Designing a minibinder against a bacterial HAD hydrolase-like protein

The target is a bacterial HAD hydrolase-like protein, with this sequence: MSGRALLFDLDGTLADPREGIVRCFQHTLGALGLPIPPDDDLAKLIGPPLRGTLTELLGPERRHMAADALAMFRERFAEKGILENTVYPGVHEGLRRLRAAGWRLFVATSKPRVYAEKIAVHFELHQHLTAVHGAELTGERETKADLILHILETEGIARDGAWMVGDRKYDVEGARANGLPCFGVLWGYGSREELTDAGANALFERFDDLVDALLR

The starting binder has this sequence: MKKKRSRKELEEIYREFKKRLKEIYEEFKEEYKKKKSRKAKIETVNKYFDKVNDLMKEYVKENGLDVDERVKLWRAIQIYMFKMQQMLDQ

The predicted pose of the binder on its target:
């Protein structure tokens, strides 16, 4: 009787946040008077929780700046970065097909839930989804492992019918911590090597190919 | 440019929307209990997911709702989507 569930990361999986995230890092580092890495280096930071990423980016000598950096990043993101996003090709139709086949569809993102909800609604992803789950601005559920556990419990999802889908090793690691398999996607910000080394159960180059595999 | 709406006007829109959601959910429960196969149950859940999303589209268009107002409508929808999904998962 239990249905099958798919937990999708948002950034680098359903939607490409590159423009918004890179610009928010540039804004934050610039406002703090810090060196600004090249765009491609900043893009590599897409995926892990923002609080930890900023702390690491600042380094131990600037740890005292982390709260200000987070606030600056979030302010620009809430104002502009949310709209600097693009849904990947095939996502809308693929999610529609999966739901029609009886899959329960969720977002599981380290992004604050309130921002992820706005993105889902603005880009009309919400119509395909049962729910959007994310971190809280106060810091709860920032790791993928904690988030996935929370989703399984609150949504009443049996582990033997659930799969994670993500583009970074953190997605694979979080899924495995909860006993879930994970599909890795190659159109986002993680490498094939990163996903394979983390233990992804299969890798896909196109959203359509992922959907076709799930529907067989 | 759209005219700004009052807090009281927005609350009325939400109250009306939630009332119609409840009516759709009661309709869902009556149709769902008649279904025997898992396939028919899935089709019913999907049909009613479509109905509540269509209701939201109607309200967004008719009232010119901004993204924050749309999120509030969708949060109300999620309550009922969860309930419908739970019936399927039993």
């Amino acid at each position: 009787m239990s249905g099958r569930a798919l937990l999708f990361d948002l950034d680098g999986t359903l939607a490409d946040p590159r423009e918004g995230i890179v610009r928010c890092f540039q804004h934050t580092l610039g406002a703090l008077g810090l060196p600004i890495p090249p765009d491609d280096d900043l893009a590599k930071l897409i995926g892990p929780p923002l609080r930890g990423t900023l702390t690491e980016l600042l380094g131990p000598e600037r740890r005292h700046m982390a709260a200000d950096a987070l606030a600056m990043f979030r302010e620009r993101f809430a104002e502009k970065g949310i709209l600097e996003n693009t849904v990947y090709p095939g996502v809308h139709e693929g999610l529609r097909r999966l739901r029609a086949a009886g899959w329960r569809l969720f977002v599981a993102t380290s992004k604050p839930r309130v921002y992820a909800e706005k993105i889902a609604v603005h880009f009309e992803l919400h119509q395909h989804l049962t729910a959007v789950h994310g971190a809280e601005l106060t810091g709860e559920r920032e790791t993928k492992a904690d988030l996935i556990l929370h989703i399984l419990e609150t949504e009443g999802i049996a582990r033997d019918g659930a799969w994670m889908v993500g583009d970074r090793k953190y997605d694979v690691e979080g899924a495995r911590a909860n006993g879930l398999p994970c599909f890795g996607v190659l159109w986002g910000y993680g490498s094939r090597e990163e996903l394979t080394d983390a233990g992804a159960n299969a890798l896909f180059e196109r959203f359509d190919d992922l959907v076709d595999a799930l529907l067989r | 440019m759209k005219k700004k709406r009052s807090r009281k006007e927005l609350e009325e829109i939400y109250r009306e929307f939630k009332k119609r959601l409840k009516e759709i959910y009661e309709e869902f429960k009556e149709e769902y209990k008649k279904k025997k196969s898992r396939k028919a149950k899935i089709e019913t859940v999907n049909k009613y997911f479509d109905k509540v999303n269509d209701l939201m589209k109607e309200y967004v268009k008719e009232n010119g709702l901004d993204v924050d107002e749309r999120v509030k409508l969708w949060r109300a929808i999620q309550i009922y989507m969860f309930k419908m999904q739970q019936m399927l998962d039993q």

All structures and binding outcomes here are computational predictions, and none has been measured in an experiment.

1. What happens when the binder's third helix takes the substitution W74V? The modelled interaction gets stronger, and this design becomes the parent sequence. Tryptophan lies against target V121, H126, A131 and V132, whereas valine reaches only V121 and H126. Lost contacts do not explain a gain, but a compact hydrophobic side chain may fit this patch more comfortably than a bulky ring.

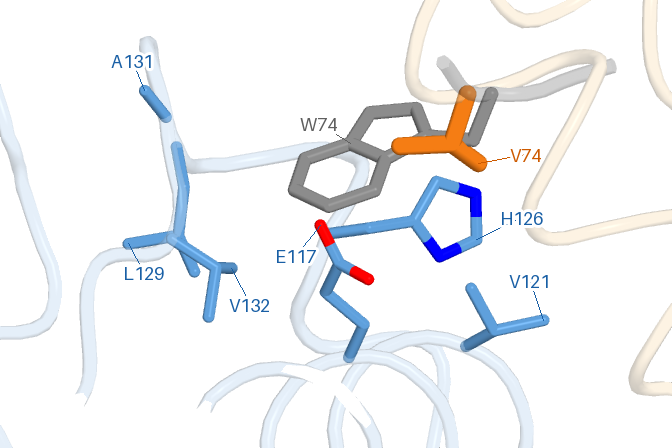
Binder W74V is shown with the old side chain in gray, the new one in orange and target residues, including V121, H126, A131 and V132, in blue. In every panel, a dashed line is a polar contact in that particular model; the discussion ignores those that don't recur across predictions.

2. How does F82R, farther along the same helix, fare? It strengthens the modelled interaction and is carried forward. Phenylalanine simply rests against target E155, while arginine keeps that contact and adds a salt bridge. Pairing the acid with a positive charge probably outweighs the loss of the contact between binder M81 and target T130.

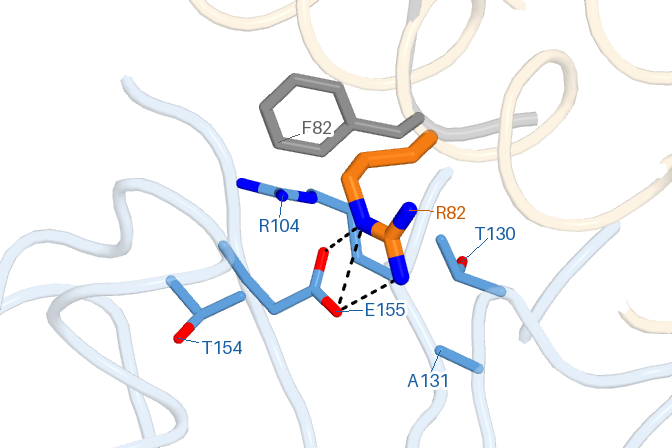
Binder F82R is shown with target R104, T130, A131, T154 and E155.

3. What comes of combining R38H in the second helix with V74Q and Q78R in the third? The modelled interaction gets weaker, so the parent sequence stays. H38 only grazes target M1, which arginine lay against. Q74 still meets target V121 and H126, and R78 keeps the contact with target A131 while adding a salt bridge to E117. Elsewhere, binder N46 loses its hydrogen bond to the backbone of target A100, and binder V67 loses touch with target V121. A polar amide may suit position 74 poorly, although no single substitution can be blamed.

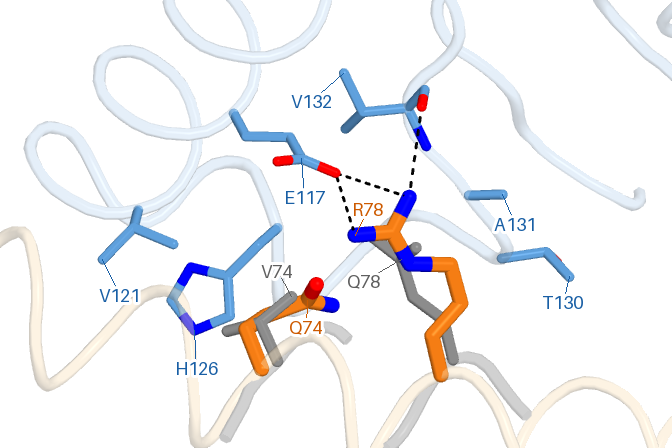
Binder Q78R and V74Q are shown with target residues including E117, V121, H126 and A131.

4. And if Q78R comes with V74N and the second-helix substitution N53Q? This time the modelled interaction is far weaker, and the design is dropped. Position 53 stays against target Q127 but trades a hydrogen bond to that residue's backbone for one to H126. N74 still touches target V121 and H126, and R78 rests on target A131 without a salt bridge. Binder V67 again leaves target V121, and binder D89 loses its hydrogen bond to the backbone of target G3. This design and the previous one both pair a polar residue at 74 with arginine at 78, so those effects cannot be separated.

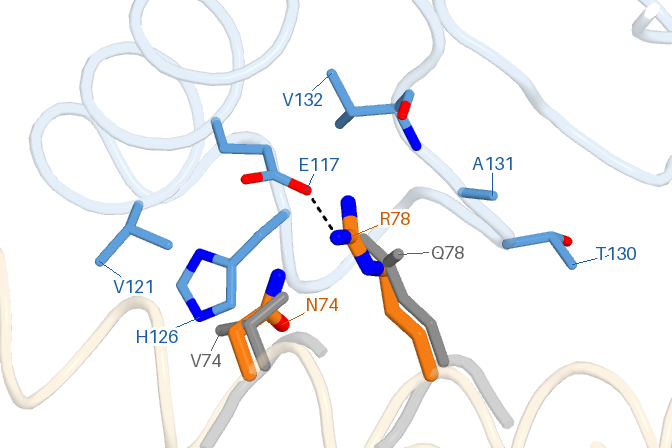
Binder Q78R and V74N appear beside target residues including E117, V121, H126 and A131.

5. Does Q85V, near the end of the third helix, make a difference? The modelled interaction stays about the same, and the parent sequence keeps its glutamine. Valine preserves the contact with target R104 but cannot make glutamine's hydrogen bond to target T130, which suggests that this bond contributes little.

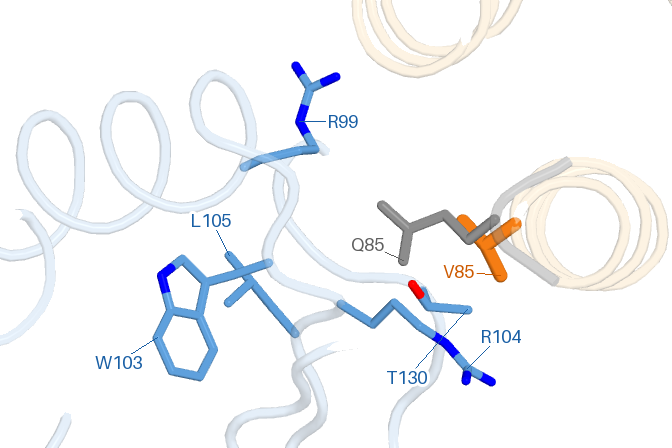
Binder Q85V is shown with target residues including R104 and T130.

6. What about M56Q in the second helix, together with V67I and Q85N in the third? There is no clear change in the modelled interaction, and none of them is kept. Position 56 exchanges packing against target H126 for a hydrogen bond to it. Position 67 shifts from target K118 and V121 to V121 and H122, while N85 retains glutamine's contacts with target R104 and T130. Binder N46, R75 and M81 also gain contacts with target R99, E117 and T130, respectively, so added contacts need not improve a prediction.

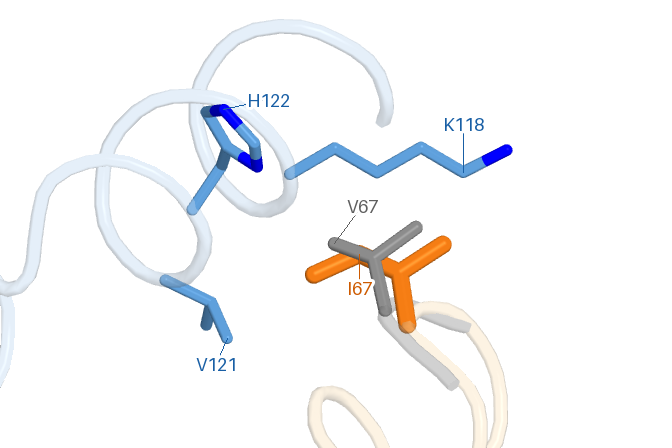
Binder V67I is shown with target K118, V121 and H122.

7. How does the interface respond to N46K in the second helix? The modelled interaction becomes far weaker, and the substitution is discarded. Asparagine lies against target R99 and hydrogen-bonds both to its side chain and to the backbone of R99 and A100. Lysine gives all this up for a simple contact with A100. It also brings a positive charge near the target's arginine, which probably adds to the cost.

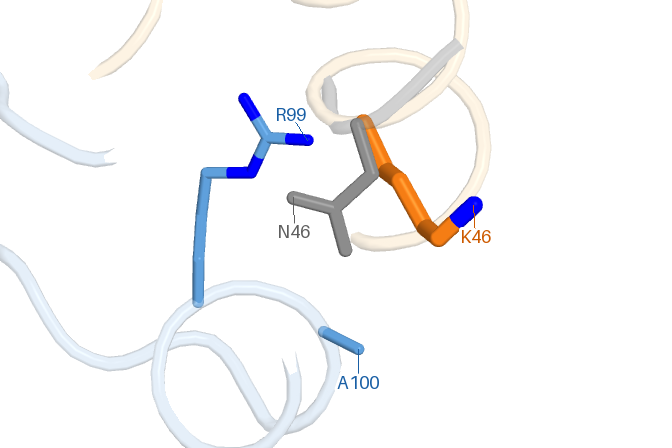
Binder N46K appears with target R99 and A100.

8. Does the extra carbon of V71I, in the third helix, matter? The modelled interaction is essentially unchanged, so valine stays. Both side chains sit against target E117, K118 and V121. The site seems to have room for a slightly larger hydrophobic residue without rewarding it.

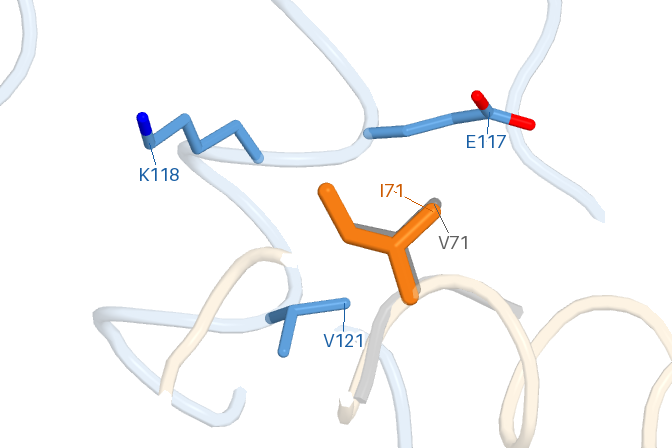
Binder V71I is shown with target E117, K118 and V121.

9. What follows from the aromatic substitutions R38W and N46Y in the second helix and V67Y in the third? They make the modelled interaction far weaker and are not kept. In the parent sequence, position 38 touches target M1, position 46 bonds to target R99 and A100, and position 67 meets target K118 and V121. The new binder cannot be placed reliably on the target, so its contacts offer no explanation. Crowding by the large rings and loss of asparagine's hydrogen bonds are both plausible causes.

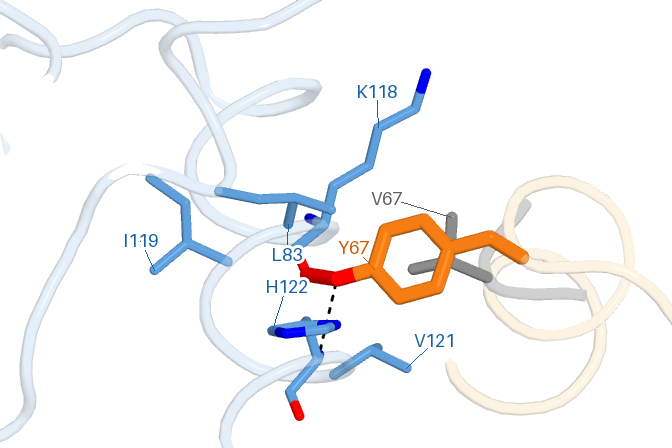
Binder V67Y is drawn with target residues including K118, V121 and H122.

10. What does M56L do in the second helix? It leaves the modelled interaction about where it was, and the parent sequence stands. Leucine rests against target H126 as methionine does, so this contact apparently has no special need for sulfur or a flexible side chain.

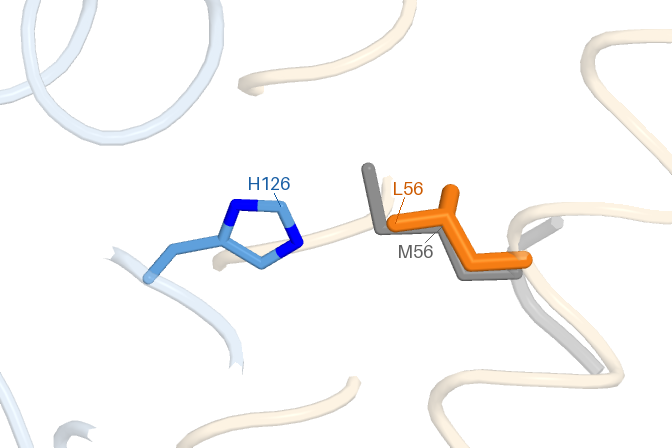
Binder M56L is shown beside target H126.

11. Back in the third helix, how does Q85S compare? The modelled interaction holds roughly steady, and glutamine is retained. Serine maintains both the contact with target R104 and the hydrogen bond to T130, while binder R75 and M81 gain packing against target E117 and T130, respectively. Taken with the valine result, this suggests that position 85 is tolerant.

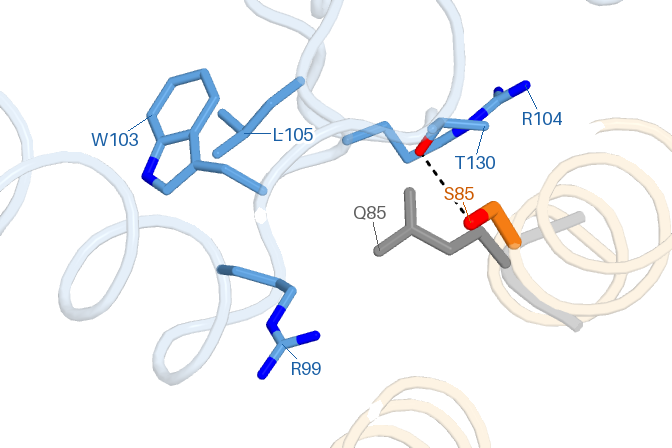
Binder Q85S appears with target residues including R104 and T130.

12. What is the effect of D68Y, near the start of the third helix? The modelled interaction weakens, so aspartate stays. Its carboxylate forms a salt bridge with target K118, whereas tyrosine merely leans on that lysine. Contact with a neutral ring seems a poor replacement for the charge pair.

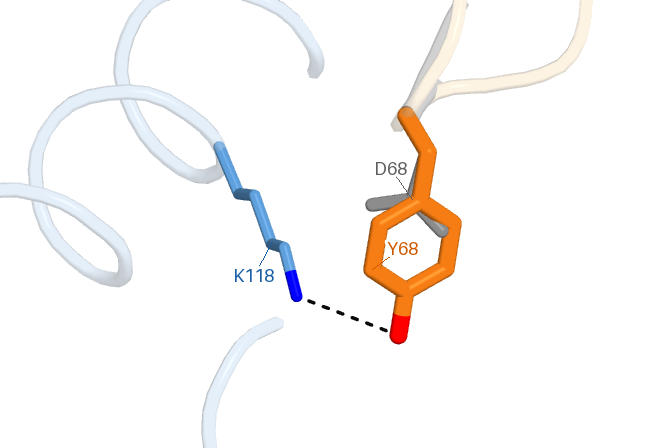
Binder D68Y is shown with target K118.

13. Two turns along that helix, what does R75M bring? The result is a weaker modelled interaction, and arginine is kept. It sits near the like charge of target R113 but forms a salt bridge with target E117. Methionine removes both influences and finds no lasting contact of its own. The bridge is probably worth more than the repulsion costs.

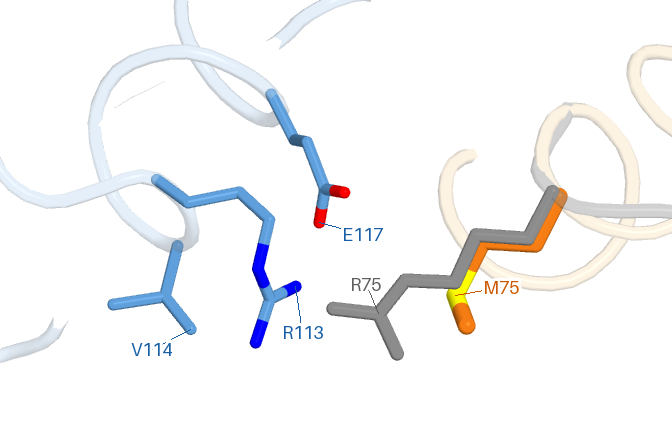
Binder R75M is drawn with target R113, V114 and E117.

14. How do R38F and N46D in the second helix fare alongside V67L in the third? The modelled interaction gets stronger, and all three enter the parent sequence. F38 gives up the contact with target M1 and has no consistent partner. D46 replaces asparagine's hydrogen bonds with a salt bridge to target R99 and a contact with A100. L67 keeps target K118 and V121 and also reaches H122, although binder R70 loses touch with V121. A benefit from the new charge pair would fit the poor result for lysine at 46, but leucine's wider reach may also help, and the credit cannot be divided.

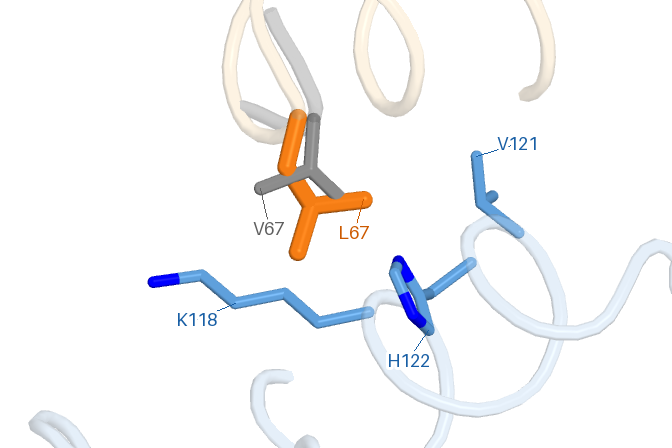
Binder V67L appears with target K118, V121 and H122.

15. What happens with K22G in the first helix, plus Q85Y and D89N in the third? The modelled interaction is much the same, and the parent sequence is retained. Position 22 has no lasting target contact before or after. Y85 stays against target R104 and T130 but loses the hydrogen bond to T130. N89 loses aspartate's hydrogen bond to the backbone of target G3 and only brushes S2, G3 and R104. These bonds may matter little, though opposing effects could also cancel.

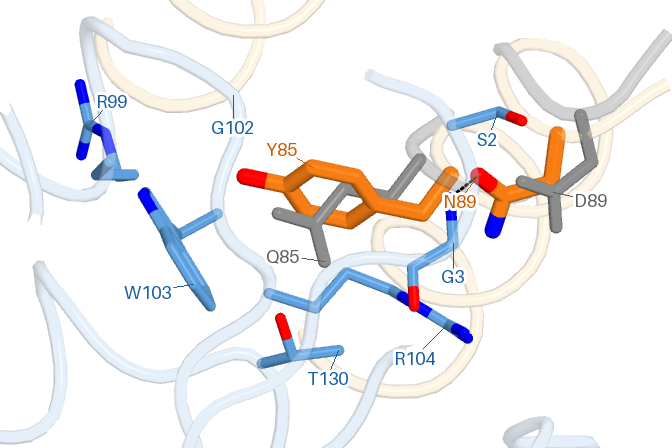
Binder Q85Y and D89N are shown with target residues including S2, G3, R104 and T130.

The best design overall is design 14, which carries R38F, N46D, V67L, W74V and F82R. Its modelled interaction is far stronger than the starting binder's, and its interface is predicted with confidence. Its sequence is: MKKKRSRKELEEIYREFKKRLKEIYEEFKEEYKKKKSFKAKIETVDKYFDKVNDLMKEYVKENGLDLDERVKLVRAIQIYMRKMQQMLDQ

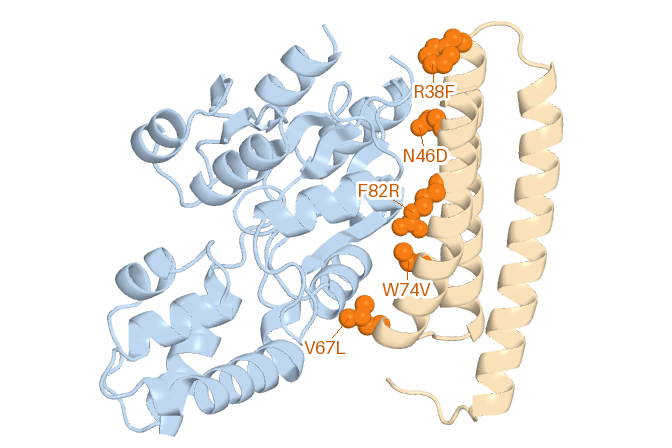
The final complex is shown with the target in pale blue, the binder in pale orange and the side chains that differ from the start as orange spheres.

For this target, the predictions favor matched charges along the binder's second and third helices. Binder D46 and D50 pair with target R99, binder D68 with target K118, binder R75 with target E117, and binder R82 with target E155. Single substitutions support the pairs at 68, 75 and 82, while the case for D46 is indirect and D50 is untested.

The predictions also favor modest hydrophobic side chains around target V121, supplied by binder L67, V71 and V74. Binder I42, F49 and N53 add untested contacts with target G102, R99 and Q127, respectively, and binder positions 56 and 85 accept some variety. In the binder, the results argue against lysine at 46, tryptophan at 74 and removing the charges at 68 or 75. A polar residue at 74 with arginine at 78, and large rings at 46 and 67, also look unfavorable, though that evidence comes only from combined substitutions.